The target was DNA-directed RNA polymerase subunit Rpo11, with this sequence: MELKAVKKDEKTLEVEVRGETFTLTNLLREELWNDKSVEESAQIKEHPYLSEPKIFVKVSRGSPETALEKACDRIISKLEEFKEEFKKALKK

The starting binder was this nanobody, numbered sequentially along its chain: QLQLVESGGGLVQAGGSMRLSCAASGTDDKWGVGWHRQAPGKQRELVAKIRYDKAGYDDSVKGRFTISRDNTKNTVYLQMNSLKVEDTAVYYCAARYVGYYPSSYWGQGTQVTVSS

This is the structural model for those sequences.
């Protein structure tokens, strides 16, 4: 996975996620919407065969970089929670 | 077709209440709908947003404003209580499909004026 970030302005960020499918971008898109500072989140694929998937985020307050980082933190926490609940479910 | 029509604006005294409506024909609860406002000489700012049953608020209005959606009428409401003069602005609703392409559909706006 390789990242290429394009800052469009103070409130808008695009990140190209090279070498990945839409799995990661879908997860990030949905989690970004849960941030009250996020005005818009989307994923972009400009060409079906020749482009890499992108994450788009626009914030109303703060920076889009911070919003993306916080979304990653929440996803990590959700995955850790799933892992612990799964361990519990395997015990009788 | 996606069409957004705001209504319910007008003149209100400070401390009063007002409810804005956004008729968001062509949307369902999967769409993110937000209320934005633009005061004279300022940039447009997000005030509140709703998607499914989850609402988010700017800190300046939290506890005073409530966003809600009636899916049977395809209408999103902004209940504004304890209004302040600084809430004076043109209020816009915007609809965004949280999925593909960064896209926003905007209404024409409704003026809210809060007098002291």

Every structure and every effect on binding that I describe came from a prediction model, and none was measured at the bench.

## Variant 1: I50W

Under I50W, a swap in the binder's CDR2 loop, the predicted interface became weaker than that of the starting design, our baseline. Ile50 had only grazed the target's Trp33. With tryptophan there, the model could not place the binder with confidence. The large ring may have disturbed the loop, but so faint a contact explained little.

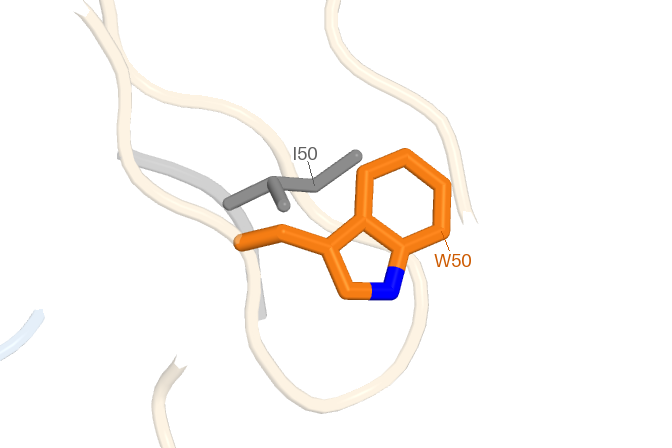
I50W is shown with the old side chain in gray and the new in orange, while target residues, blue in these close-ups, lie too far away to be drawn. Dashes in these pictures mark polar contacts in a single prediction; the description keeps to bonds found in a majority of the models.

## Variant 2: R51K

Following R51K, also in CDR2, the binder was predicted to hold the target less tightly. Arg51 had formed a salt bridge with the target's Glu30 while lying against its Trp33, and the lysine version found no reliable binding position. Lysine kept the positive charge, so I inferred that arginine's reach or its flat guanidinium group mattered too.

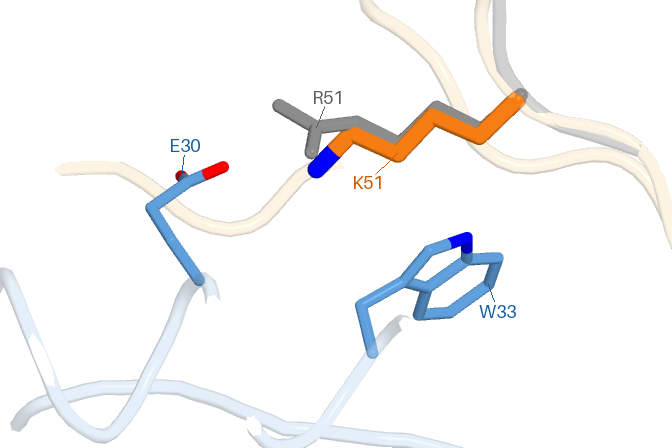
R51K is laid onto the baseline's pose, beside the target's Glu30 and Trp33.

## Variant 3: R51N

My read on the prediction for R51N: probably a loss in affinity. Asparagine could offer hydrogen bonds, but it was short and neutral, a poor stand-in for an arginine that had reached both Glu30 and Trp33 on the target. The modelled complex was too uncertain to show new contacts.

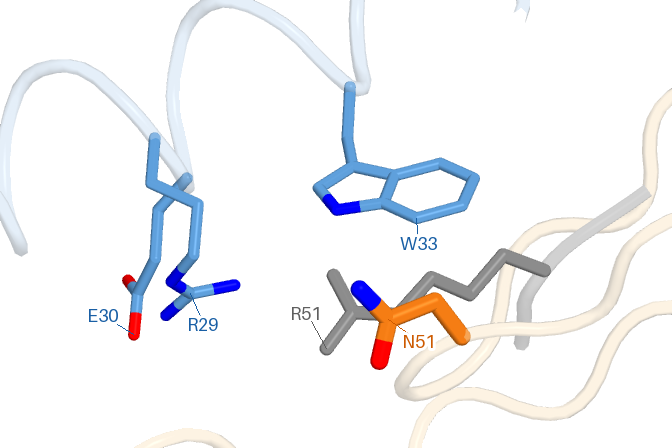
R51N appears with the target's Arg29, Glu30 and Trp33.

## Variant 4: R51T

The computed affinity conferred by R51T trailed that of the baseline, and no trustworthy docking emerged. Small, branched threonine had no charge to pair with the target's Glu30 and presumably covered less of its Trp33. Arg51 stayed.

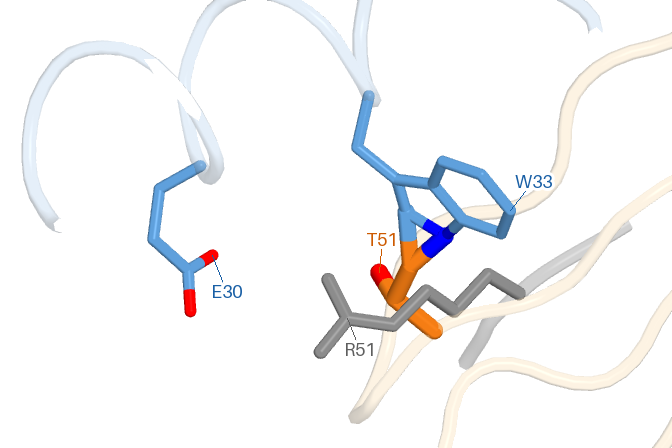
R51T is seen next to Glu30 and Trp33 of the target.

## Variant 5: S103Q

Bottom line on S103Q, in CDR3: predicted binding was essentially unaffected. The backbone of Ser103 had hydrogen-bonded to the target's Glu40, whereas glutamine only brushed that residue. Elsewhere, the binder's Lys62 came near the target's similarly charged Lys36. Both changes sounded unfavorable, yet they brought no evident net cost. The swap was not kept.

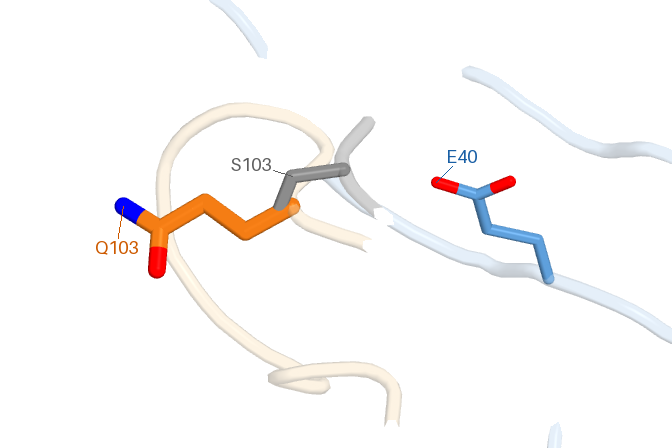
S103Q is shown with the target's Glu40.

## Variant 6: S104E

Under S104E, one step further along CDR3, the modelled interface weakened. Ser104 had made a hydrogen bond to the target's Glu40, and with glutamate the binder's placement became doubtful. A longer side chain may have fitted badly here, and a negative charge beside Glu40 could have added repulsion.

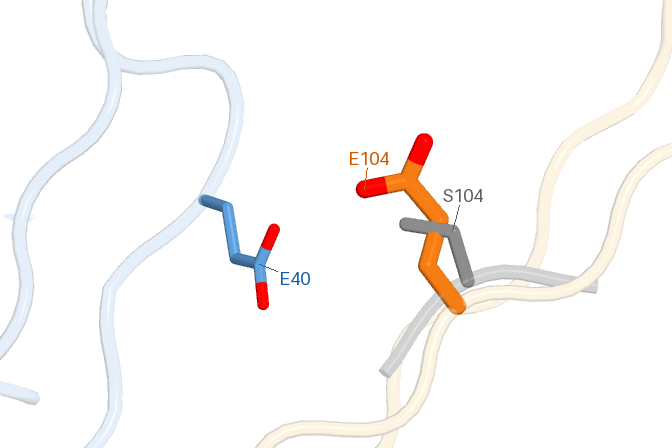
S104E sits alongside Glu40 of the target.

## Variant 7: V98I

Following V98I in CDR3, the binder was expected to bind about as tightly as the baseline. Valine had rested against the target's Arg29 and Trp33, and isoleucine did the same. This patch of helix apparently accepted either branched hydrophobic side chain without rewarding the extra carbon, so Val98 remained.

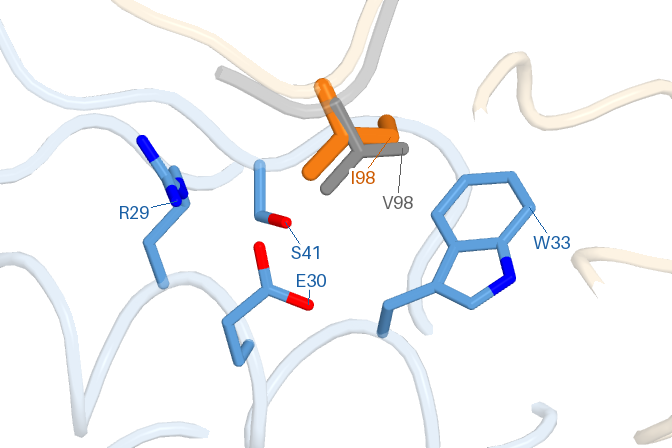
V98I is drawn among the target's Arg29, Glu30, Trp33 and Ser41.

## Variant 8: Y52E

My read on Y52E, back in CDR2: probably a loss in predicted affinity. Tyr52 had made no consistent contact with the target, and the variant gave no dependable complex, so contacts did not explain the result. One possibility was electrostatic, since the swap put an acid right next to the binder's Arg51, which paired with the target's acidic Glu30.

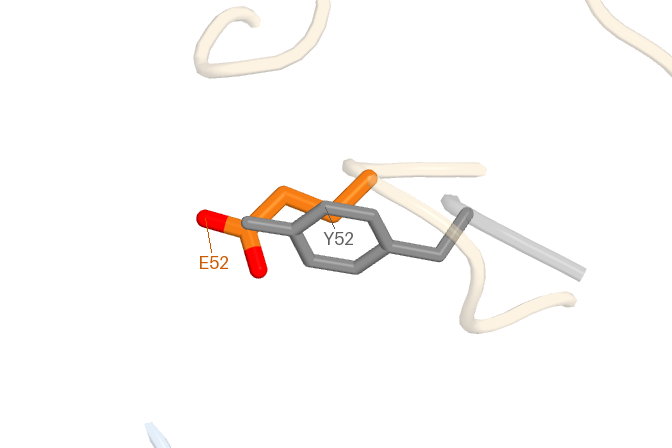
Y52E is shown with no target residue near enough to be drawn.

## Variant 9: R51W

The predicted affinity with R51W fell short of the baseline's, and the model settled on no convincing arrangement. Tryptophan offered a broad, flat surface for the target's Trp33, but no salt bridge for Glu30. Taken with lysine, asparagine and threonine, this suggested that position 51 needed arginine's charge and shape together.

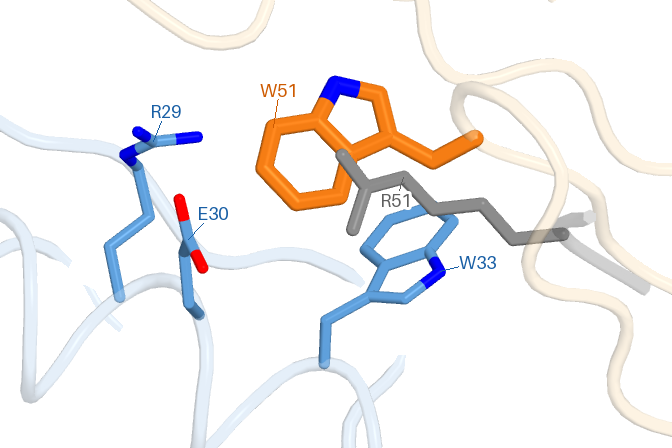
R51W is pictured with Arg29, Glu30 and Trp33 of the target.

## Variant 10: D58A

Bottom line on D58A, in CDR2: poorer binding in the prediction. Asp58 had leaned against the target's Arg61 and formed a salt bridge with it. Alanine removed the carboxylate, and the binder's position was no longer well defined. I took that charge pair with a target loop to be a likely anchor.

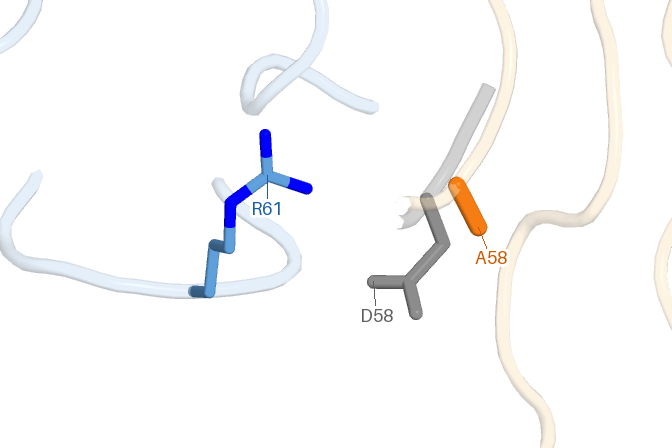
D58A appears beside the target's Arg61.

## Variant 11: S103K

Under S103K, the computed interface became weaker. A lysine near the target's Glu40 might have seemed attractive, but Ser103 had bonded to that residue through its backbone, so its side chain need not have pointed usefully. No credible binding geometry came back, which left it unclear why glutamine was tolerated and lysine was not.

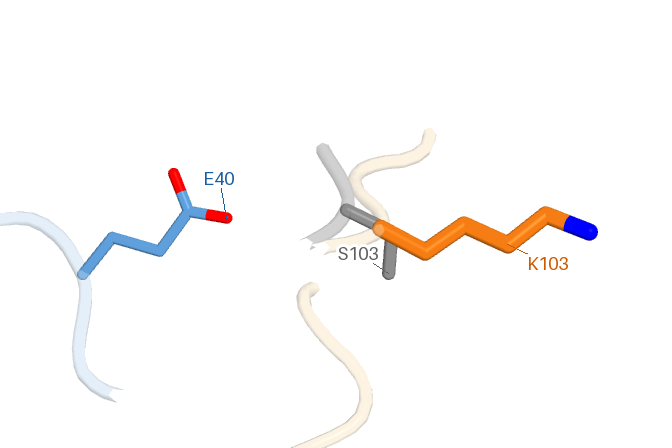
S103K is shown near Glu40 of the target.

## Variant 12: G99H

Following G99H in CDR3, the binder was predicted to bind less tightly. Gly99 had made a backbone-to-backbone hydrogen bond with Gln43, on a strand of the target. The histidine variant could not be positioned reliably. Glycine's tiny size and unusual backbone freedom may have been what let the loop lie so close to that strand.

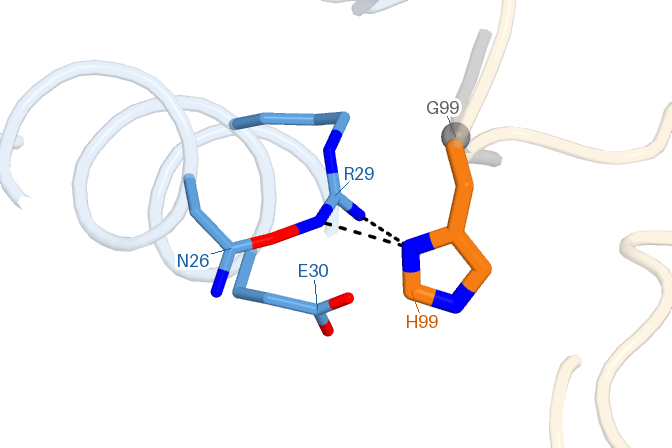
G99H is drawn with the target's Asn26, Arg29 and Glu30.

## Variant 13: K49I

My read on the modelling of K49I, in CDR2: probably reduced affinity. Lys49 had hydrogen-bonded to the backbone of the target's Trp33, Asp35 and Val38, where a helix ran into a loop, and had nestled against Trp33 and Lys36. Isoleucine's side chain could donate no hydrogen bonds, which plausibly explained why no secure fit was found. The starting design was still the baseline.

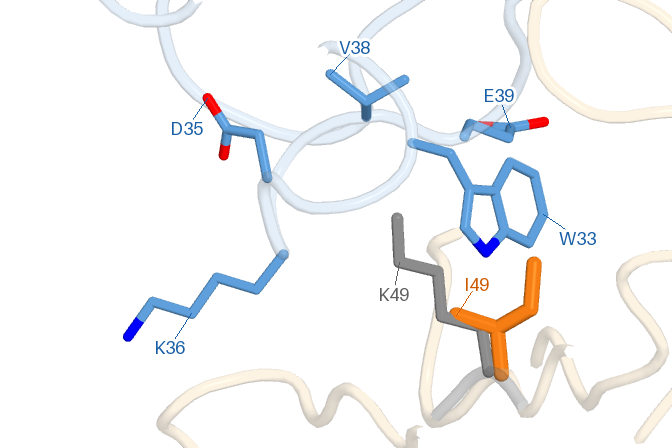
K49I is overlaid on the baseline's pose, with the target's Trp33, Asp35, Lys36, Val38 and Glu39.

## Variant 14: G56N

The predicted affinity conferred by G56N, in CDR2, exceeded that of the baseline. Gly56 had lacked any lasting contact, whereas asparagine reached over to rest on the target's Lys36. Meanwhile, the binder's framework Leu46 lost touch with the target's Ser60. Filling unused space with a small polar side chain seemed to outweigh that loss, and G56N entered the baseline.

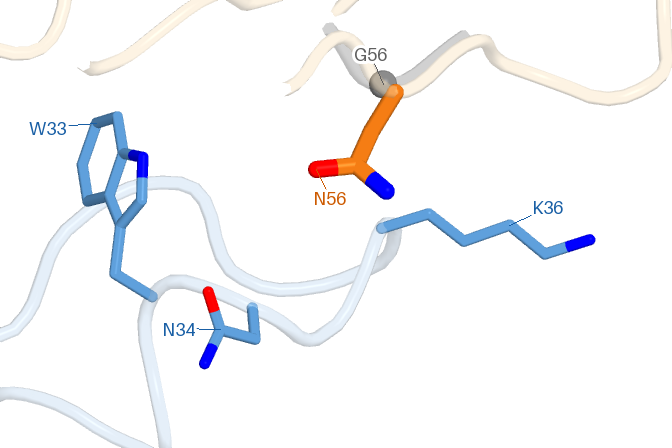
G56N is seen with Trp33, Asn34 and Lys36 of the target.

## Variant 15: S104Y

Bottom line on S104Y: far poorer predicted binding than the new baseline. The serine that had hydrogen-bonded to the target's Glu40 became a bulky aromatic residue, and the model lost confidence in the complex. Neutral tyrosine and acidic glutamate had now both hurt, so limited room looked like a better common explanation than charge.

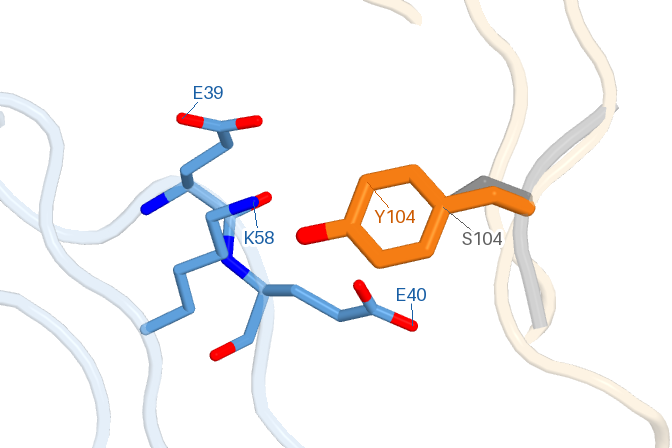
S104Y is placed on the baseline's pose, near the target's Glu39, Glu40 and Lys58.

## Variant 16: R96K

Under R96K, in CDR3, the predicted interface became stronger. Lysine preserved arginine's salt bridges with the target's Glu39 and Glu40 and its packing against Trp33 and Glu40. It gave up the packing against Glu39 and the hydrogen bond to that residue's backbone.

Elsewhere in the binder, Leu46 regained the target's Ser60 and Val98 picked up its Ser41, while Ser103 and Ser104 lost their hydrogen bonds to Glu40. These trades offered no clear cause, though a slimmer cation may have sat more comfortably by the two acids. R96K joined G56N in the baseline.

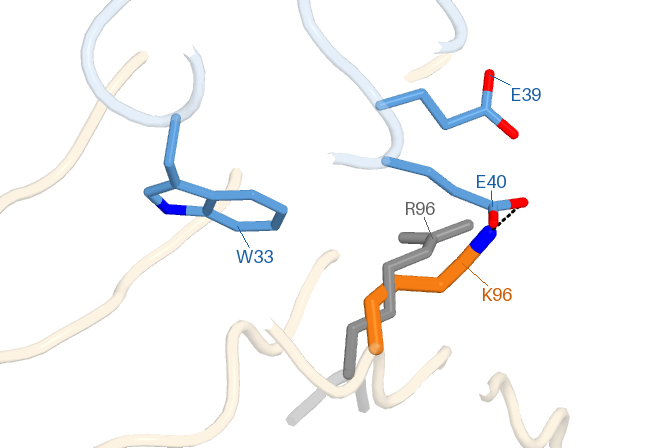
R96K is shown with the target's Trp33, Glu39 and Glu40.

## Variant 17: Y52R

Following Y52R, the binder was predicted to bind the target far more tightly. Where tyrosine had found no steady partner, arginine formed a salt bridge with the target's Glu30, the same acid engaged by the binder's Arg51. The contacts from the binder's Leu46 and Val98 to the target's Ser60 and Ser41, respectively, dropped away.

Glutamate at this position had hurt and arginine helped greatly, so charge complementarity with Glu30 was the natural inference. Y52R was carried forward with G56N and R96K.

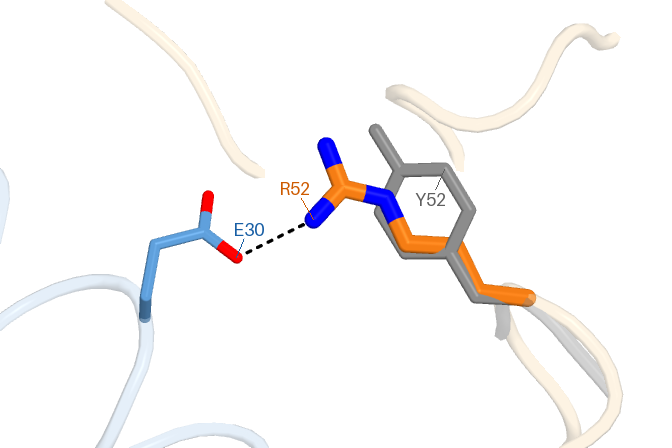
Y52R appears next to Glu30 of the target.

## Variant 18: N56I

My read on N56I: a large loss in predicted affinity. In the current baseline, Asn56 lay against the target's Lys36 and also hydrogen-bonded to the backbone of its Asn34. Isoleucine touched both residues but could not make that bond.

Further off, the binder's His36 lost contact with the target's Glu39, Glu45 lost its salt bridge to the target's Arg61, and Lys96 stopped packing against the target's Glu40. I inferred that the polar amide had helped seat the whole nanobody, in a way that a similarly sized hydrophobic group could not. Asn56 stayed.

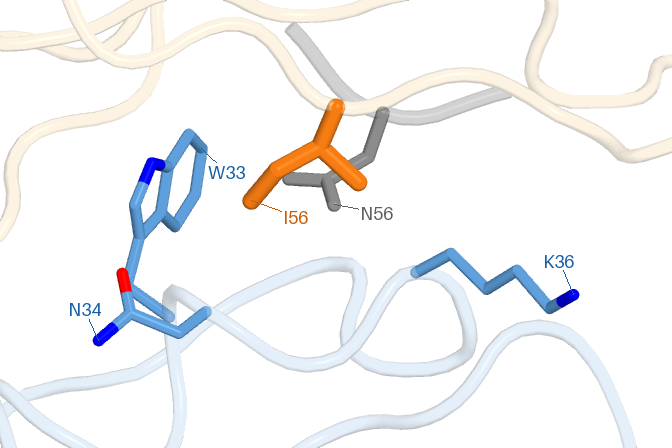
N56I is drawn with the target's Trp33, Asn34 and Lys36.

## What the predictions favored

The best design overall carried Y52R, G56N and R96K. Its interface was modelled confidently, and it was predicted to bind far better than the starting nanobody.

Its sequence was: QLQLVESGGGLVQAGGSMRLSCAASGTDDKWGVGWHRQAPGKQRELVAKIRRDKANYDDSVKGRFTISRDNTKNTVYLQMNSLKVEDTAVYYCAAKYVGYYPSSYWGQGTQVTVSS

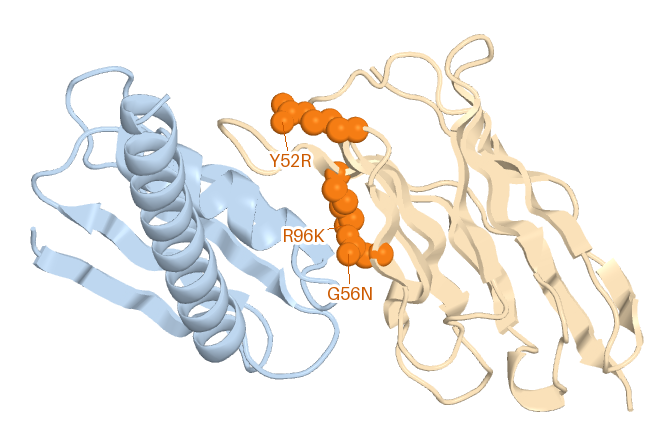
The whole final complex is shown with the target in pale blue, the binder in pale orange, and the side chains from Y52R, G56N and R96K as orange spheres.

So what did Rpo11 want from a binder? Above all, the predictions favored matched charges. The binder's Arg51 and Arg52 met the target's Glu30, and Lys96 met its Glu39 and Glu40. In the other direction, the binder's Glu45 and Asp58 paired with the target's Arg61, and Asp59 with its Lys36. The choice of cation depended on the site, with arginine preferred at 51 and lysine at 96.

They also favored hydrogen bonds to the target's backbone, from lysine at 49, asparagine at 56, and the main chain of Gly99 and Tyr101 alongside the target's Gln43. Packing completed the interface, with valine or isoleucine at 98 against the target's Arg29 and Trp33, and Pro102, which was never varied, against its Ala42, Ile44 and Phe56.

The things to avoid in the binder, by these predictions, were added bulk at 50, 99 or 104, an acid at 52, lysine at 103, the loss of arginine at 51, and nonpolar replacements for the polar side chains at 49, 56 and 58.